# Designing a nanobody against a dihydroneopterin aldolase/epimerase domain protein

The target is a dihydroneopterin aldolase/epimerase domain-containing protein from Betaproteobacteria.

Target sequence: MIQNDCCGASTERLKMRTESYTGIELHALIGVFEWEREALRPLIFDIHLTAPVSLQLSRRKIAVQLTEWLKPCRYHLLEALAEYLAQCMLREWPCSRVVIGIEKPGALGDLARVGVQIARSV

Starting nanobody, numbered sequentially like the target: QVQLQESGGGLVQPGGSLRLSCAASGFTSSDATFRWYRQAPGEEREFVAFIESKGGDPNYADSVKGRFTISRDNGKNTLYLQMNSLKPEDTAVYFCVALGRGRPPSWGQGTQVTVSS

Every structure and binding effect described here is computed rather than measured.

## Trial 1: Pro58→Ile and Arg101→Pro

With Pro58→Ile and Arg101→Pro, the binder's predicted affinity stays about where it was. Position 58, in CDR2, has no stable contact with the target either way. In CDR3, proline rests against target Arg91 as arginine did, so this contact seems not to need a long, charged side chain. The starting design remains the current lead.

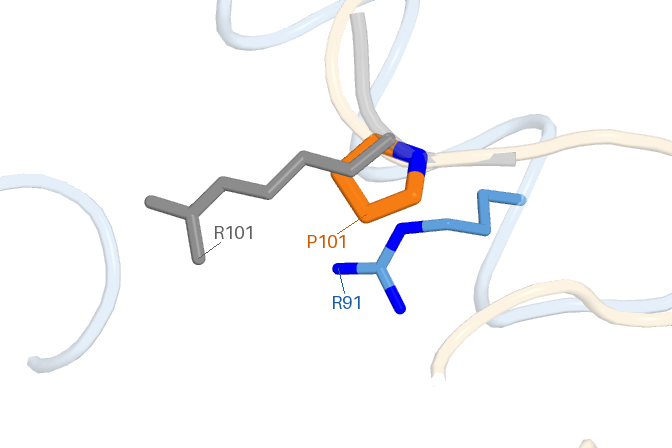
Arg101→Pro beside target Arg91, with the old side chain gray, the new one orange and the target blue. Throughout, dashed lines are the polar contacts of just the one model drawn; the text goes by what most predictions agree on, which may be fewer bonds.

## Trial 2: Phe50→Tyr

Computationally, the binder carrying Phe50→Tyr binds far less well than the current lead. Phe50, in CDR2, lies against target Trp93 and Pro94, but the tyrosine variant finds no reliable binding position. The added hydroxyl may be hard to fit against this nonpolar patch, so phenylalanine stays.

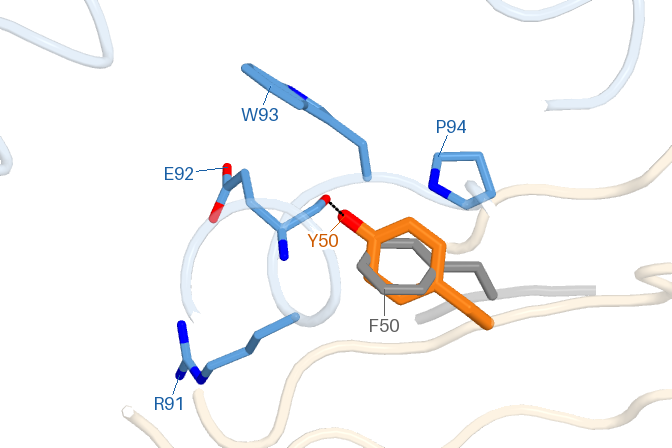
Phe50→Tyr with target Arg91, Glu92, Trp93 and Pro94.

## Trial 3: Gly55→Arg and Arg101→Lys

Gly55→Arg and Arg101→Lys leave the nanobody a much weaker binder in the prediction, and both are dropped. Gly55, in CDR2, has no lasting target contact, while Arg101 leans on target Arg91. The variant's placement is uncertain, and this trial cannot separate the two mutations.

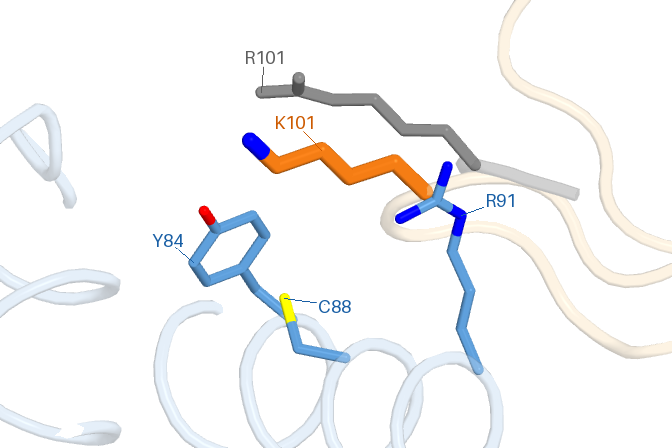
Arg101→Lys with target Tyr84, Cys88 and Arg91.

## Trial 4: Pro105→Thr

The Pro105→Thr variant's predicted binding falls far short of the current lead's. Pro105, in CDR3, sits against Val122, the target's last residue, and with threonine no convincing complex forms. Proline offers a nonpolar ring and a restrained backbone, and losing either could matter. It is retained.

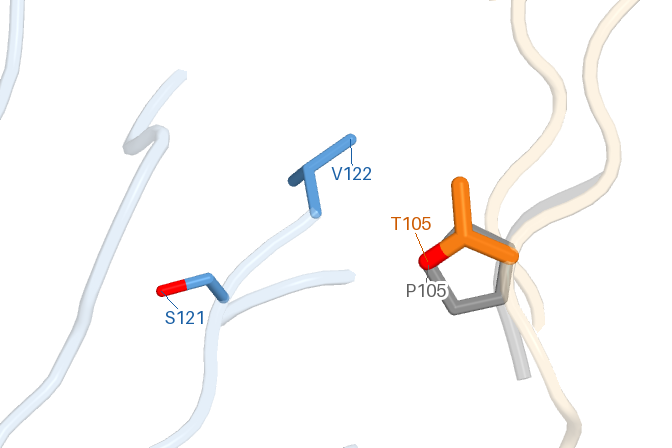
Pro105→Thr laid onto the earlier design's pose, near target Ser121 and Val122.

## Trial 5: Gly55→Lys

For the Gly55→Lys variant, the predicted strength of binding shrinks sharply, and no dependable pose remains. Contacts do not explain this, since Gly55 has no steady partner on the target. Glycine allows backbone angles that other residues resist, so CDR2 may need it for its shape, which would also fit the arginine result in trial 3. Glycine stays.

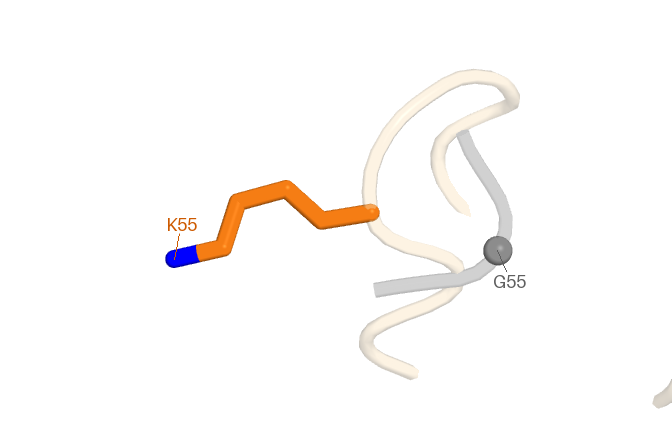
Gly55→Lys laid onto the earlier design's pose, with no target residue close enough to draw.

## Trial 6: Phe50→Val and Leu99→Tyr

The predicted effect of Phe50→Val with Leu99→Tyr is strongly unfavorable. In the current lead, Phe50 covers target Trp93 and Pro94, and Leu99 of CDR3 fits against target Leu90 and Arg91. One side chain shrinks while the other grows, and the variant cannot be placed with confidence. Either could be responsible, and neither is kept.

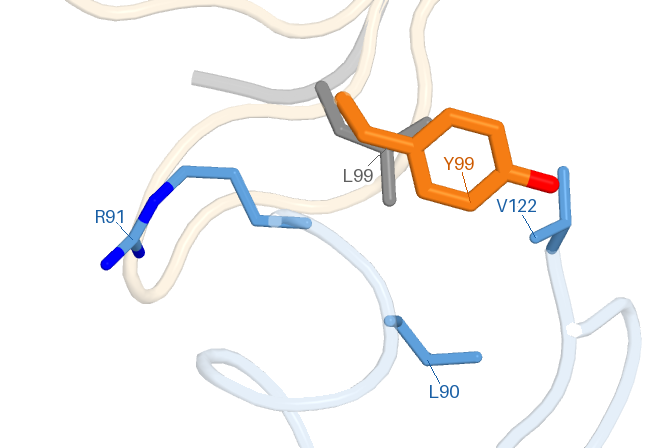
Leu99→Tyr laid onto the earlier design's pose, with target Leu90, Arg91 and Val122.

## Trial 7: Thr33→Gln and Asn59→Arg

With Thr33→Gln and Asn59→Arg, predicted affinity falls. Thr33, in CDR1, touches target Arg91 and hydrogen-bonds to its backbone. Asn59, in CDR2, bonds to target Ser54 and rests on Pro94. Longer side chains may overshoot these close partners, though the variant's pose is too uncertain to tell. The pair is discarded.

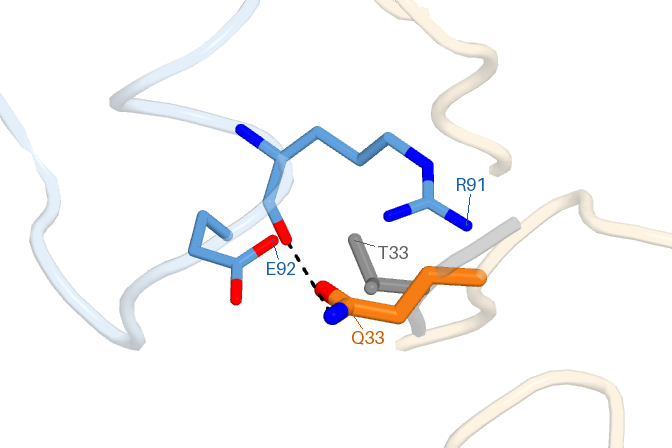
Thr33→Gln with target Arg91 and Glu92.

## Trial 8: Arg35→Leu and Gly102→Glu

The binder carrying Arg35→Leu and Gly102→Glu compares very poorly with the current lead in computed binding and has no settled pose. Arg35, in CDR1, hydrogen-bonds to the backbone of target Leu90, Trp93 and Cys95, where a helix gives way to a loop. Gly102, in CDR3, only grazes target Arg91. Leucine's side chain cannot donate hydrogen bonds, making it the likelier cause, although it is not tested alone. Neither mutation is kept.

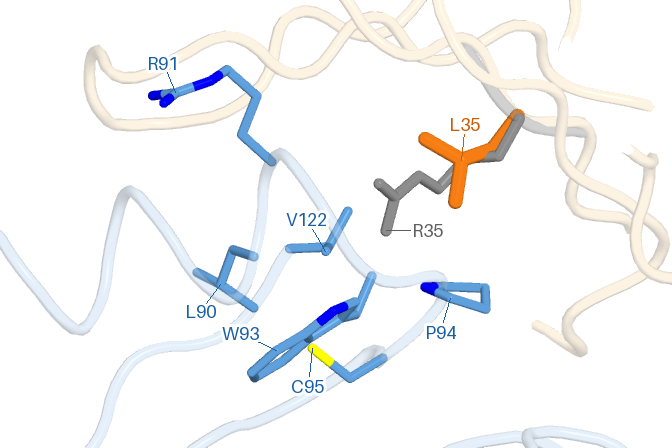
Arg35→Leu laid onto the earlier design's pose, with target Leu90, Trp93, Cys95 and their neighbors.

## Trial 9: Phe50→Val

Phe50→Val alone leaves a far weaker predicted binder, without a reliable pose. It could therefore account for the loss in trial 6, leaving Leu99→Tyr unjudged. Valine probably covers too little of target Trp93 and Pro94. Taken with the tyrosine result, this suggests that the site prefers a large ring without a polar tip, and Phe50 stays.

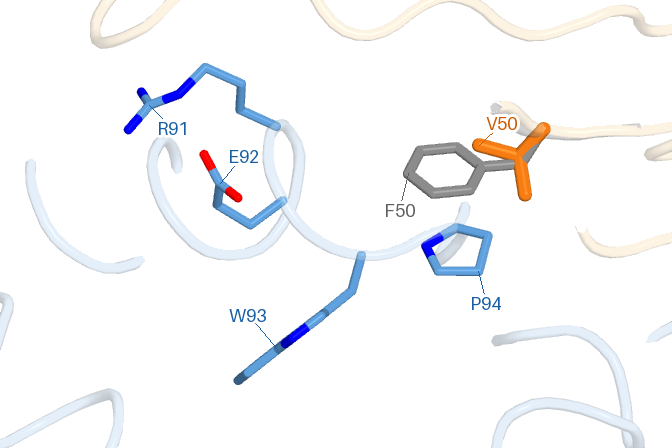
Phe50→Val laid onto the earlier design's pose, with target Arg91, Glu92, Trp93 and Pro94.

## Trial 10: Thr33→Leu and Gly100→Ala

In predicted binding, the variant with Thr33→Leu and Gly100→Ala underperforms the current lead, and its placement is doubtful. Leucine adds bulk and removes the hydroxyl where Thr33 bonds to the backbone of target Arg91. Gly100, in CDR3, merely brushes that residue. Crowding at 33 would fit trial 7 too, but neither trial isolates it. The pair is dropped.

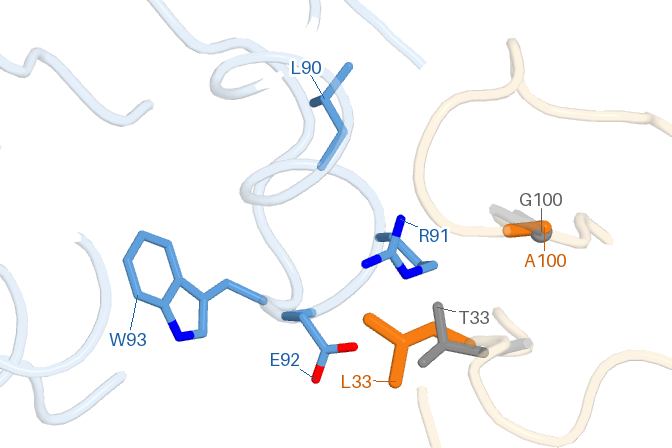
Thr33→Leu and Gly100→Ala laid onto the earlier design's pose, with target Leu90, Arg91, Glu92 and Trp93.

## Trial 11: Val97→Ala and Arg101→Asp

For the variant with Val97→Ala and Arg101→Asp, computed binding strength drops steeply. Val97, at the base of CDR3, lightly touches target Val122, and Arg101 lies against target Arg91. Aspartate might be expected to attract that arginine, yet no credible complex emerges. The contacts do not reveal which mutation is responsible, and both are set aside.

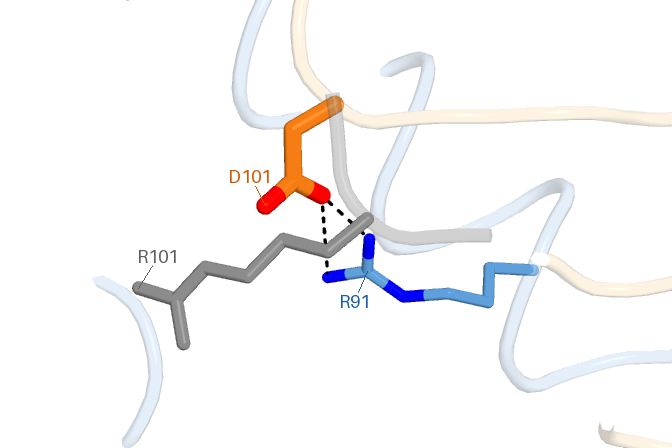
Arg101→Asp beside target Arg91.

## Trial 12: Thr33→Ser

The predicted effect of Thr33→Ser on binding is favorable. Like threonine, serine touches target Arg91 and hydrogen-bonds to its backbone, so no new contact explains the gain. Shedding a methyl group may let the hydroxyl settle more comfortably, consistent with the poorer results for variants carrying glutamine or leucine here. This design becomes the current lead.

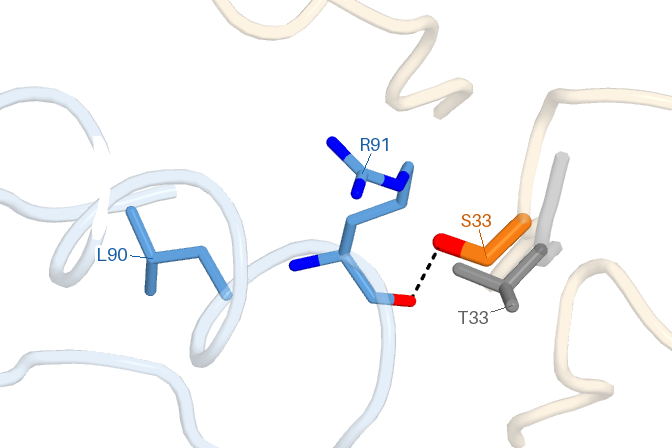
Thr33→Ser with target Leu90 and Arg91.

## Trial 13: Arg35→Tyr

With Arg35→Tyr, predicted affinity falls sharply. In the current lead, Arg35 bonds to the backbone of target Leu90, Trp93 and Cys95 and also rests on Val122, whereas the variant has no trustworthy pose. Backbone carbonyls at the end of a helix welcome a positively charged donor, a role that tyrosine's rigid, neutral side chain probably cannot fill. Arg35 stays.

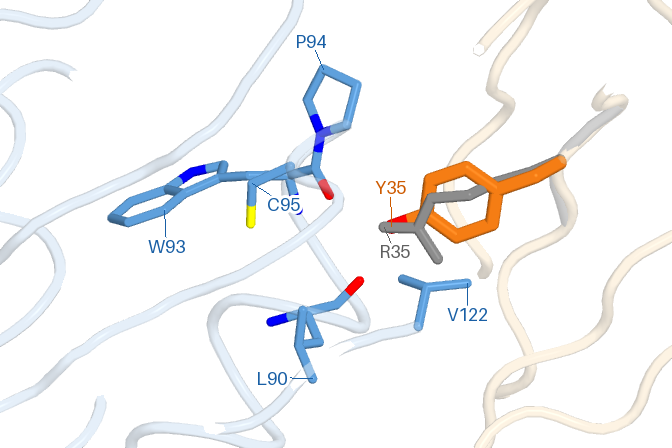
Arg35→Tyr laid onto the earlier design's pose, with target Leu90, Trp93, Pro94, Cys95 and Val122.

## Trial 14: Glu52→Ser and Gly100→Ala

Computationally, the binder carrying Glu52→Ser and Gly100→Ala binds better than the current lead. Glu52, in CDR2, puts a negative charge close to target Glu92, while serine is neutral and makes only glancing contact. Alanine at 100 skims target Arg91 as glycine did, and framework Tyr37 loses its hydrogen bond to target Ser96. Relief of charge repulsion is a plausible explanation, though alanine may contribute. Both mutations are carried forward.

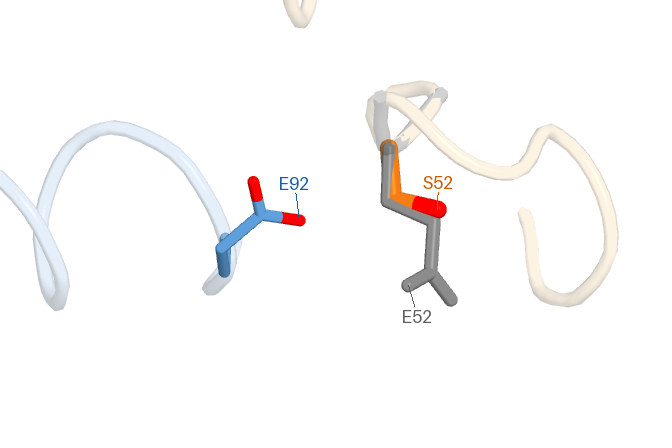
Glu52→Ser beside target Glu92.

## Trial 15: Arg35→Lys and Ser52→Val

Arg35→Lys and Ser52→Val leave an about equally good predicted binder. Lysine keeps the bonds to the backbone of target Leu90, Trp93 and Cys95 and the contact with Val122, supporting the idea that position 35 needs a long, positive donor. Valine, also uncharged, sits more fully against target Glu92.

Elsewhere, binder Tyr37 regains target Ser96, and binder Glu43 forms a salt bridge with target Arg13. However, binder Ser53 loses its hydrogen bond to target Glu92, and binder Asn59 and Tyr60 lose theirs to target Ser54. These changes may offset one another, and the current lead stands.

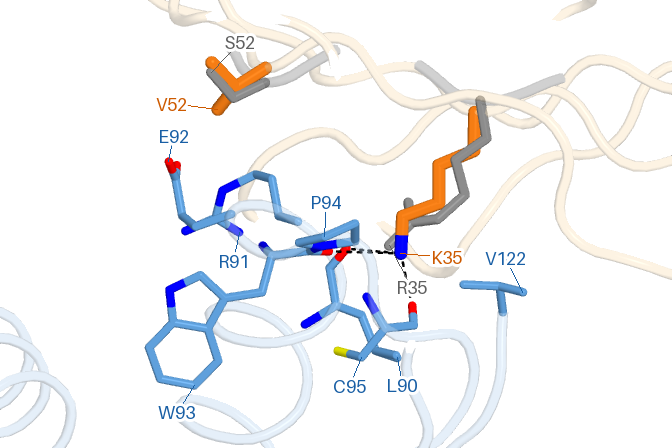
Arg35→Lys and Ser52→Val with target Leu90 through Cys95 and Val122.

## Trial 16: Asp57→Ser and Ala100→Pro

The variant with Asp57→Ser and Ala100→Pro far outperforms the current lead in predicted binding. The mutated residues' own contacts do not explain it: position 57, in CDR2, still has no steady partner, and position 100 still only grazes target Arg91. Instead, framework Phe47 gains contact with target Val53 and Phe50 with target Arg91, while the hydrogen bonds to target Ser54 disappear.

Proline may stiffen CDR3, or removing aspartate's charge may help CDR2 settle. Neither is tested alone, and both enter the current lead.

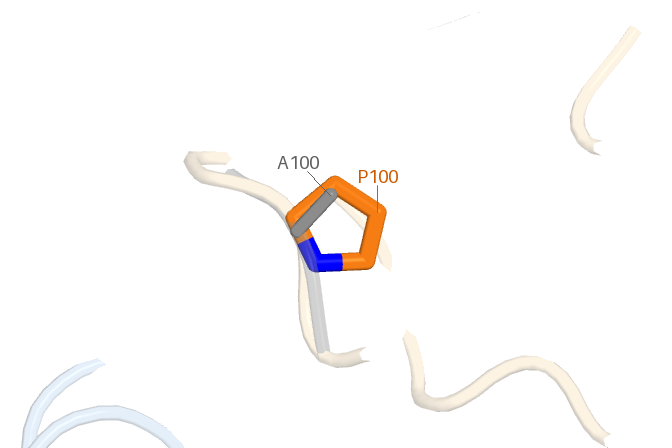
Ala100→Pro, with no target residue close enough to draw.

## Trial 17: Asp31→Gly and Leu99→Gly

For the variant with Asp31→Gly and Leu99→Gly, predicted binding strength shrinks. Position 31, in CDR1, brushes target Arg91 before and after. Glycine at 99 gives up leucine's packing against target Leu90 and Arg91, keeping only a faint touch on the latter. Binder Pro105 now reaches target Leu90, Phe47 trades target Val53 for Pro94, and Phe50 loses target Arg91. The missing leucine surface is the likelier cause, and the pair is dropped.

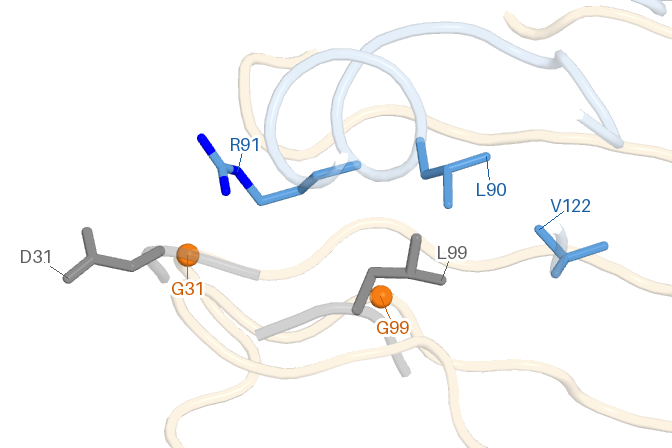
Leu99→Gly and Asp31→Gly with target Leu90, Arg91 and Val122.

## Trial 18: Ser29→Phe and Arg101→Lys

The predicted effect of Ser29→Phe with Arg101→Lys is roughly neutral. Position 29, in CDR1, makes no lasting contact with either side chain. Lysine lies against target Arg91 as arginine does, although Phe47 slips off target Val53. Tolerance of lysine here points further toward Gly55→Arg as the problem in trial 3. The current lead is unchanged.

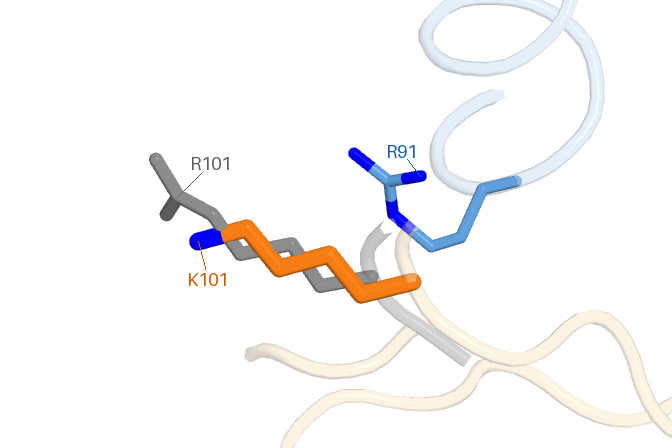
Arg101→Lys beside target Arg91.

## Trial 19: Asp31→Trp and Ser53→Gly

With Asp31→Trp and Ser53→Gly, predicted affinity falls steeply. Despite its size, tryptophan only skims target Arg91, as aspartate did. Glycine at 53, in CDR2, removes the hydrogen bond to target Glu92, and Phe47 shifts from target Val53 to Pro94. The lost bond may matter, but trial 15 lost it without an overall penalty, so a looser CDR2 or the tryptophan's bulk could also contribute. Neither mutation is kept.

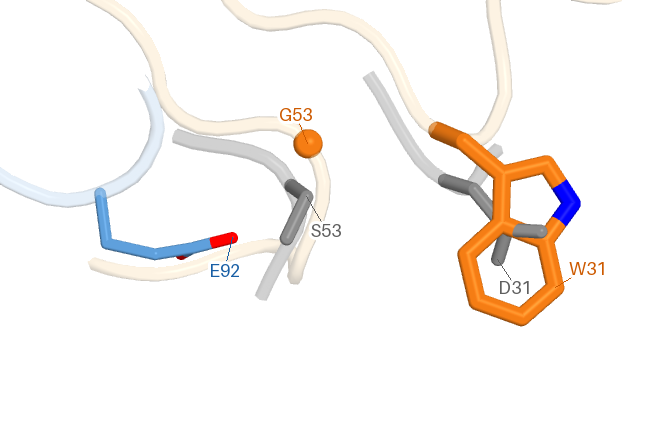
Ser53→Gly and Asp31→Trp with target Glu92.

## The final design

The best design overall comes from trial 16 and carries Thr33→Ser, Glu52→Ser, Asp57→Ser and Gly100→Pro. It is predicted to bind far better than the starting nanobody, with a confidently modelled interface.

Final sequence: QVQLQESGGGLVQPGGSLRLSCAASGFTSSDASFRWYRQAPGEEREFVAFISSKGGSPNYADSVKGRFTISRDNGKNTLYLQMNSLKPEDTAVYFCVALPRGRPPSWGQGTQVTVSS

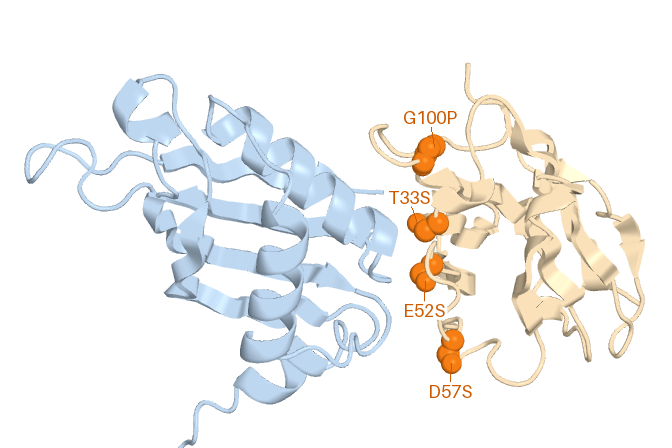
The whole final complex, with the target pale blue, the binder pale orange and the side chains that differ from the start as orange spheres.

## What this target wants from a binder

The predictions favor a binder centered on target Leu90 through Cys95. Binder position 35 needs a long, positive donor, arginine or lysine, for the target backbone there. Position 33 does best with a small serine bonding to the backbone of target Arg91. Phenylalanine at 50 covers target Arg91 through Pro94, and leucine at 99 fits against target Leu90 and Arg91.

Around this center, binder Pro105, Tyr37 and Trp107 meet target Val122, Phe47 meets target Pro52 and Val53, and Asn59 rests on target Pro94. Binder Ser53 and Lys54 hydrogen-bond to target Glu92 and Gln65, respectively. The predictions favor an uncharged residue at 52, glycine at 55, and Ser57 together with Pro100, while position 101 accepts arginine, lysine or proline.

They argue against tyrosine or valine at 50, tyrosine at 35, lysine at 55 and threonine at 105. On the less certain evidence of paired mutations, they also discourage bulk at 33, leucine at 35, glycine at 99 and a negative charge facing target Glu92.